This site asks a binder to cover exposed hydrocarbon on neighbouring helices while accommodating the hydroxyls, amides and positive charges around it. The target is a helix-turn-helix protein from Pseudomonas, possibly a single domain of it, and the binder is a three-helix minibinder of 72 residues.

Target sequence: MNDAQRQEREIKRQKAIRAENAPLNSITARTVAKSTQRLILAKRITLEEASLQIGIDRSILDDLFEKNRLSAPSLNKIKAWASGRPFKAL

Starting binder: SLSKEERLLLKDAKKVLRSAQKKGYMPKAIKKAMKLVEKAERTGDQAVFREVMWQYFSILLIVNRHIEAENQ

Folding the sequences together gives this model.
């Protein structure tokens, strides 16, 4: 494998990492924020308790609610929490 | 066992998910899924609600991926 092929593989890998961590589009993020907030209220828990149950930092919830900003990995954790399923991988 | 209404609700939620997977109906898919969550909530059945929530968040992930693909 030559240097050009090695560079191409690394570029693809870095693009995949960036895509995985890219913020959700604003429509999806706002929708997630409304649904997550409604669930937190229905469960009668604090934002701190919610972050612990979801398994994300409190600052990630703050960014979701204040900025409509969230990544897909964080959304997958919210999905598992909201549907009562354990999050795999940890 | 599930009522007729609950079975139809679960069927409709799966149908919206399949449509999002195939076509990516961005605003319509999310809106339909939100209405199904509201209906599931009214049933009072936690198992039905959790299943519809799984479908709903799956749709959100799919719709987001379709928007990202269109922006590239």
């Amino acid at each position: 494998m030559n240097d050009a092929q090695r560079q191409e593989r690394e570029i693809k890998r870095q693009k995949a990492i960036r895509a995985e961590n890219a913020p959700l589009n604003s429509i999806t993020a706002r929708t997630v924020a409304k649904s997550t907030q409604r669930l937190i209220l229905a469960k009668r828990i604090t934002l701190e308790e919610a972050s612990l149950q979801i398994g994300i930092d409190r600052s990630i919830l703050d960014d979701l609610f204040e900025k409509n900003r969230l990544s897909a990995p964080s959304l997958n954790k919210i999905k598992a929490w909201a549907s009562g399923r354990p999050f795999k991988a940890l | 066992s599930l009522s007729k209404e609950e079975r139809l609700l679960l069927k409709d939620a799966k149908k919206v998910l399949r449509s999002a997977q195939k076509k990516g109906y961005m605003p319509k898919a999310i809106k339909k899924a939100m209405k199904l969550v509201e209906k599931a909530e009214r049933t009072g059945d936690q198992a039905v609600f959790r299943e519809v929530m799984w479908q709903y968040f799956s749709i959100l992930l799919i719709v987001n991926r379709h928007i990202e693909a269109e922006n590239q």

All structures and changes in binding here are computed, and none is measured. The starting binder engages mostly through helix 3, with a salt bridge from Glu41 on helix 2 to target Arg38.

## Mutant 1

With glutamine in place of Glu38, isoleucine in place of Phe57 and aspartate in place of Glu68, the mutant is predicted to be a far worse binder than the start. Both glutamates only graze the target, whereas Phe57, on helix 3, lies against target Leu75, Ile78, Lys79 and Ala82. Losing that ring is the likeliest cause, though the mutant has no reliable placement to inspect.

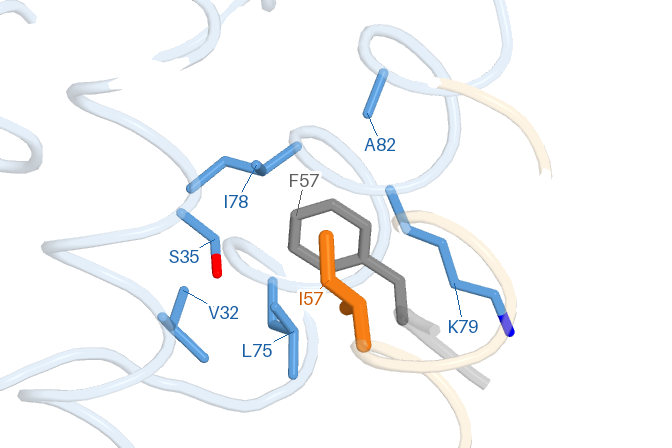
Isoleucine (orange) in place of Phe57 (gray), with target Leu75, Ile78, Lys79 and Ala82 in blue. Each close-up shows one of several predicted models, with close polar atoms joined by dashes; a bond that most other predictions lack is treated as absent in the text.

## Mutant 2

I'd call isoleucine in place of Leu9, asparagine in place of Asp45 and lysine in place of Arg50 a predicted winner for binding. Positions 9 (helix 1) and 45 (a loop) make no lasting target contact, and Lys50 on helix 3 meets target Ser83 as arginine does. The contacts leave the gain unexplained. All three edits carry forward as the running best.

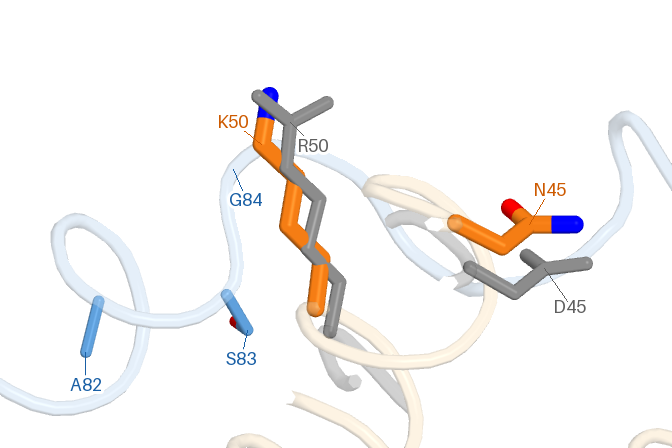
Lysine in place of Arg50 and asparagine in place of Asp45, with target Ala82, Ser83 and Gly84.

## Mutant 3

The binder takes isoleucine in place of Val48 and leucine in place of Phe57, and its predicted affinity falls steeply. No trustworthy complex emerges. Val48 on helix 3 has no steady partner in the target, so I suspect that leucine, although hydrophobic, cannot replace the broad, flat ring.

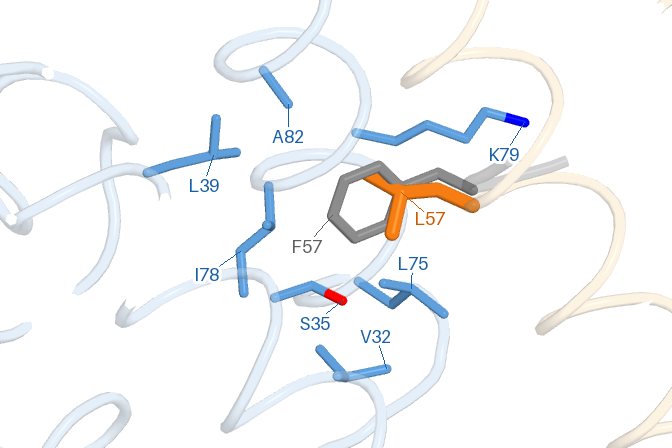
Leucine in place of Phe57, with target Leu75, Ile78, Lys79 and Ala82.

## Mutant 4

Here the mutant has serine in place of Lys50 and tyrosine in place of Trp54, both on helix 3, and its computed binding is far weaker than the running best's. Serine still touches target Ser83, while tyrosine keeps tryptophan's contacts with target Lys79 and Ser83 and adds Arg85. Binder Phe57 gains target Leu39, and binder Leu61 loses target Asn76. These shifts hardly explain the drop; perhaps the smaller side chains bury less surface.

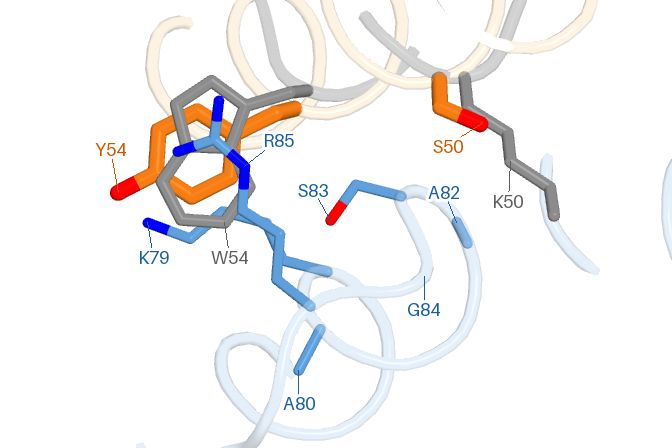
Tyrosine in place of Trp54 and serine in place of Lys50, with target Lys79, Ser83 and Arg85.

## Mutant 5

Serine in place of Phe57 and tryptophan in place of Leu61 are expected to leave the binder much less able to bind. In the running best, Leu61 sits one turn from Phe57, against target Leu75 and Asn76. The mutant cannot be placed with confidence. Serine may leave a hollow, and tryptophan may crowd its neighbours.

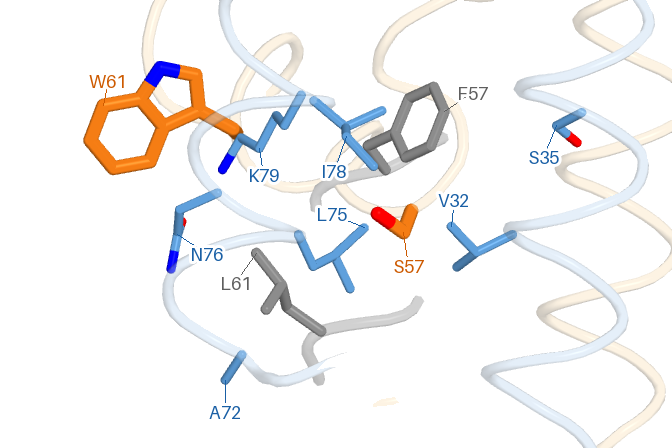
Serine in place of Phe57 and tryptophan in place of Leu61, overlaid on the earlier pose with target Leu75, Asn76 and Ile78.

## Mutant 6

Once it has isoleucine in place of Phe49 and threonine in place of Asn64, the binder is predicted to grip far more loosely, with no dependable pose. These sites lie toward opposite ends of helix 3. Phe49 covers target Leu39, while binder Asn64 touches target Leu24 and Thr28 and hydrogen-bonds to target Asn25, backbone included. Either shorter, branched replacement could fail to reach its partners.

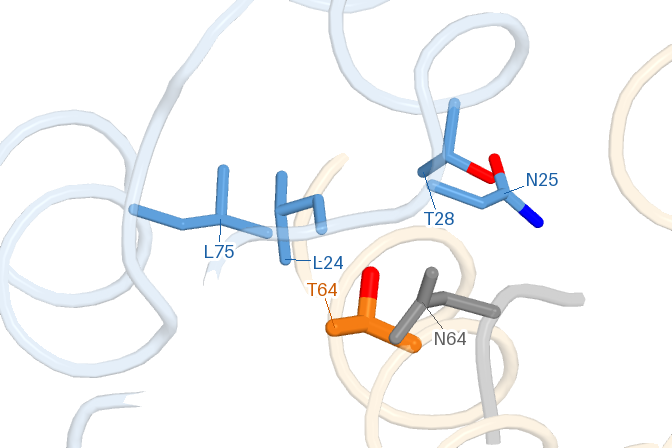
Threonine in place of Asn64, with target Leu24, Asn25 and Thr28.

## Mutant 7

With leucine in place of Ile9 and glutamate in place of Gln46, the mutant is modelled as about as good a binder as the running best. Neither position steadily touches the target before or after, which may explain the tolerance. Neither edit is kept.

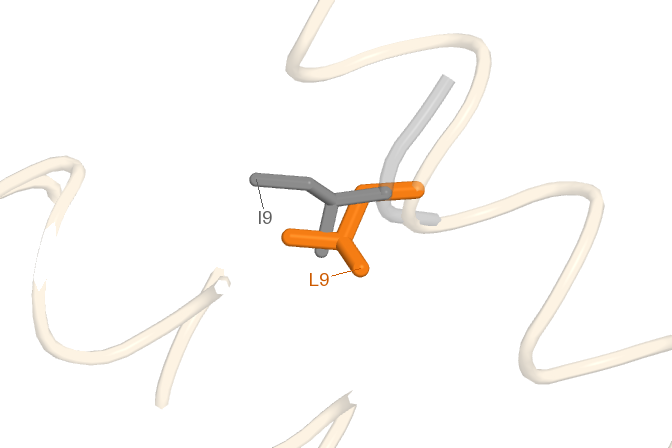
Leucine in place of Ile9, with no target residue close enough to draw.

## Mutant 8

I'd call isoleucine in place of Ala13 and valine in place of Met26 a winner for predicted binding. Neither site, on helix 1 and in a loop respectively, holds a target contact in either design, and binder Leu61 loses target Asn76. The contacts offer no explanation, though better packing within the binder is conceivable. Both edits join the running best.

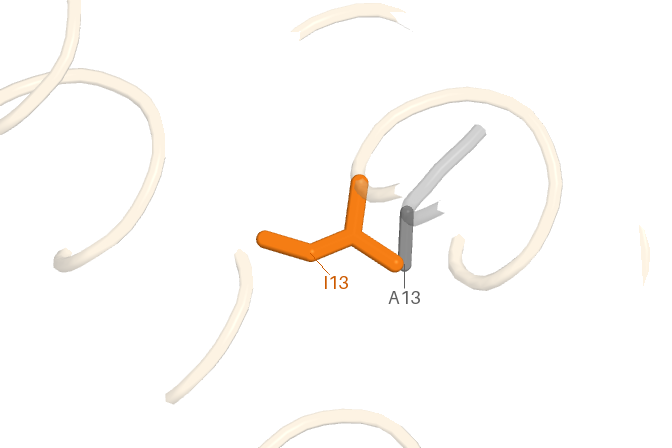
Isoleucine in place of Ala13, with no target residue nearby.

## Mutant 9

The binder receives leucine in place of Ala20, glutamate in place of Lys39 and alanine in place of Ile62, and its computed affinity holds roughly steady. These sites, one per helix, stay out of the interface. Elsewhere, binder Met53 picks up target Leu39 and binder Leu60 picks up target Val32, without evident benefit. The running best stands.

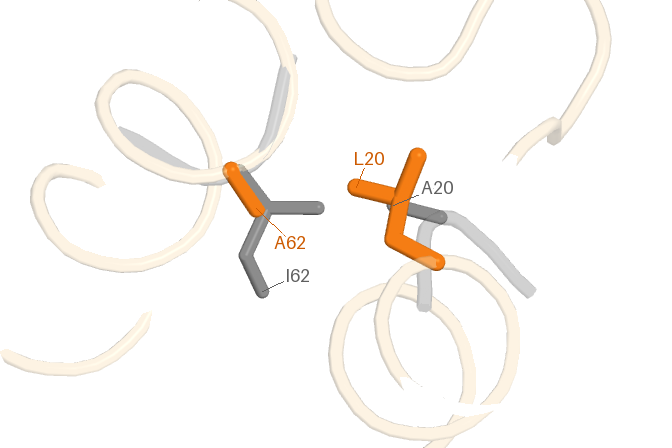
Leucine in place of Ala20 and alanine in place of Ile62, with no target residue in range.

## Mutant 10

This mutant has serine in place of Trp54, glutamine in place of Tyr56 and methionine in place of Asn64, and its modelled binding is far weaker. Its placement is uncertain. The edits remove the indole lying on target Lys79, Ser83 and Arg85, the phenol hydrogen-bonded to target Ser35, and the amide bonded to target Asn25. Any of these losses could matter.

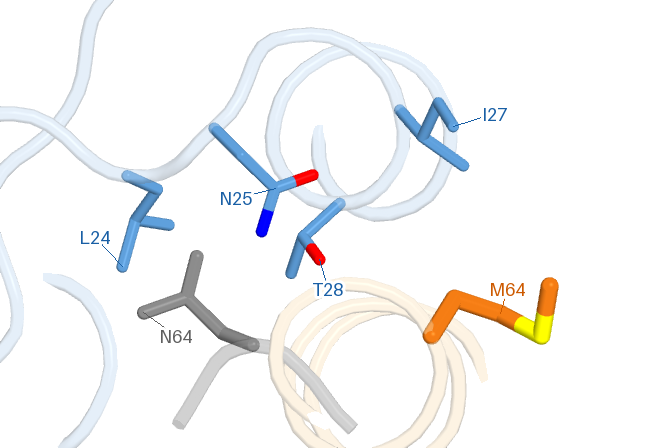
Methionine in place of Asn64, overlaid on the earlier pose with target Leu24, Asn25 and Thr28.

## Mutant 11

Leucine in place of Ile30 and tyrosine in place of Lys50 are predicted to leave the binder far less able to bind. Position 30, on helix 2, gives up faint contacts with target Ile27 and Thr31. Position 50 leaves target Ser83 for Leu39 and Lys43. Despite new contacts with target Phe87, binder Glu51 and Trp54 lose target Arg85, and binder Met53 loses target Ala82. The bulky ring may disturb this end of the interface.

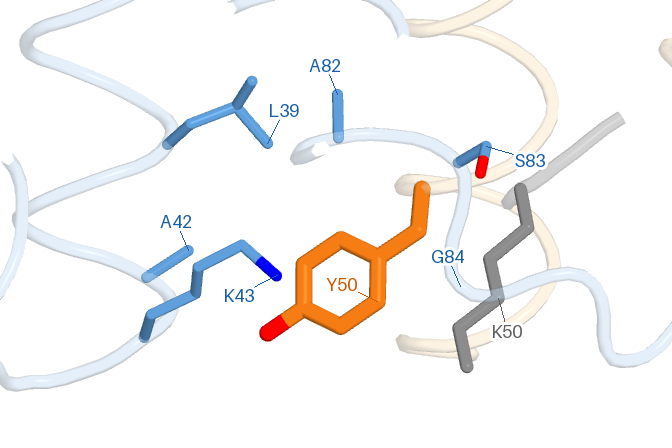
Tyrosine in place of Lys50, with target Leu39, Lys43 and Ser83.

## Mutant 12

With valine in place of Phe57 and lysine in place of Leu60, the binder is expected to grip much more loosely. No convincing complex forms. Valine removes the ring, and lysine puts a charge where leucine rests on target Thr31, so either may be responsible.

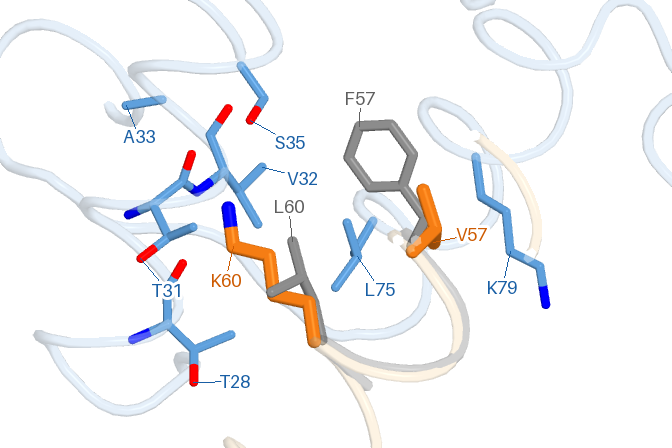
Valine in place of Phe57 and lysine in place of Leu60, overlaid on the earlier pose with target Thr31, Val32 and Leu75.

## Mutant 13

With phenylalanine in place of Tyr25 and tyrosine in place of Phe57, the mutant is predicted to bind about as well as the running best. Loop position 25 stops brushing target Ile27. Binder Tyr57 retains phenylalanine's partners and adds a hydrogen bond to target Thr36. Since every mutant with a nonaromatic residue here fares badly, I infer that the ring matters. Neither edit is kept.

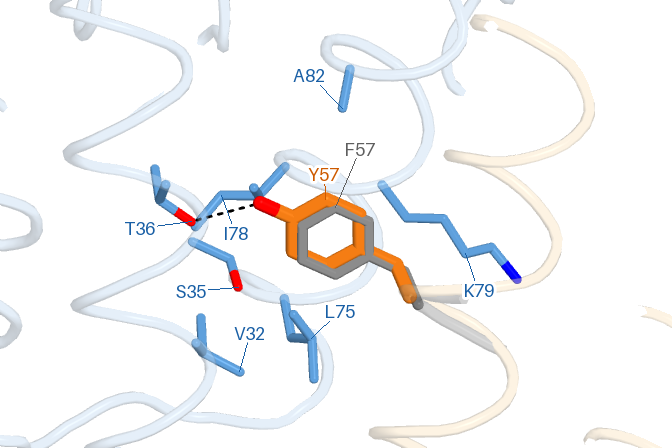
Tyrosine in place of Phe57, with target Thr36, Leu75, Ile78 and Ala82.

## Mutant 14

I'd call asparagine in place of Ala20 and arginine in place of Lys50 neutral for predicted binding. Position 20 stays clear of the target, and position 50 keeps target Ser83. The two long, basic side chains appear interchangeable, and the running best is unchanged.

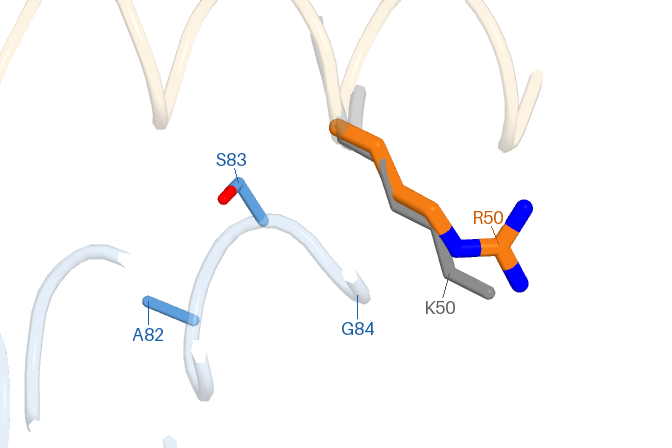
Arginine in place of Lys50, with target Ala82, Ser83 and Gly84.

## Mutant 15

Helix 3 takes aspartate in place of Ser58, methionine in place of Leu60 and glutamine in place of Leu61, and modelled affinity holds about steady. Aspartate turns a hydrogen bond with target Lys79 into a salt bridge, and methionine adds target Val32 to Thr31. Glutamine keeps target Leu75 while hydrogen-bonding to Asn76 and Lys79. The cost of stripping water from polar groups may offset these bonds. The edits are not kept.

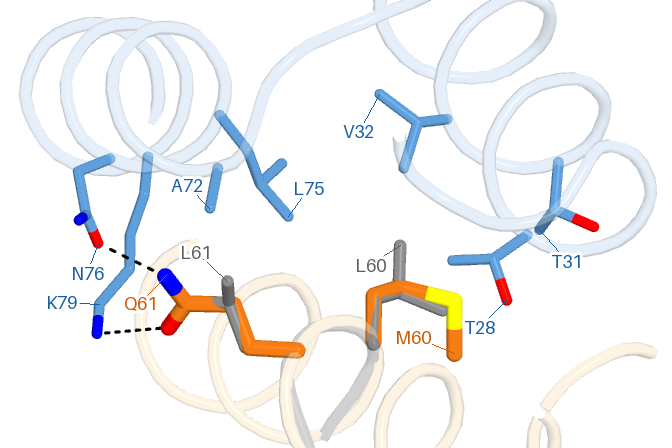
Glutamine in place of Leu61 and methionine in place of Leu60, with target Thr31, Val32, Asn76 and Lys79.

## Mutant 16

Here the edits are aspartate in place of Trp54, tryptophan in place of Leu60 and glutamate in place of Leu61, and computed binding is far weaker than the running best's. Aspartate keeps target Ser83, loses Lys79 and pairs with Arg85, whose salt bridge to binder Glu51 disappears. Tryptophan adds target Thr28, and glutamate pairs with target Lys79. New salt bridges may not repay the lost indole, although no edit is isolated.

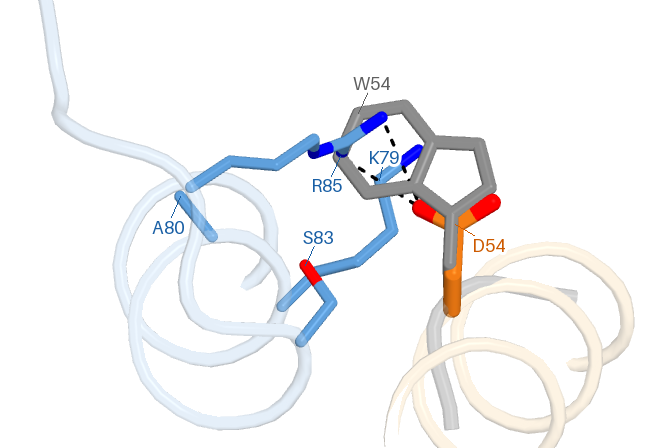
Aspartate in place of Trp54, with target Lys79, Ser83 and Arg85.

## What the target asks for

The best design is mutant 8, which carries Ile9, Ile13, Val26, Asn45 and Lys50. It is predicted to bind far better than the start, with a confidently modelled interface, although only Lys50 among these steadily touches the target.

Final binder: SLSKEERLILKDIKKVLRSAQKKGYVPKAIKKAMKLVEKAERTGNQAVFKEVMWQYFSILLIVNRHIEAENQ

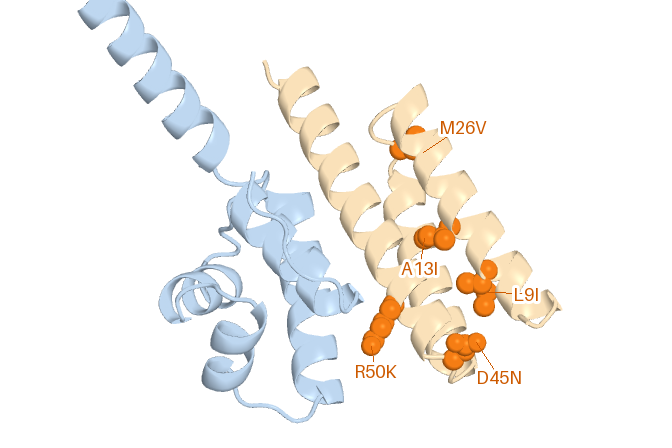
The final complex, with the target pale blue, the binder pale orange and side chains that differ from the start as orange spheres.

The predictions favor an interface carried by helix 3, with phenylalanine or tyrosine at 57 against target Leu75, Ile78, Lys79 and Ala82, and tryptophan at 54 across target Lys79, Ser83 and Arg85. They favor lysine or arginine at 50, and retaining binder Phe49, Tyr56, Asn64 and the Glu51 salt bridge. Binder positions 58, 60 and 61 appear more accommodating, accepting aspartate, methionine and glutamine together.

The predictions disfavor nonaromatic residues at 57, smaller ones at 54, and serine or tyrosine at 50, and added polar bonds bring no evident gain. Because every mutant combines edits, each of these preferences remains an inference.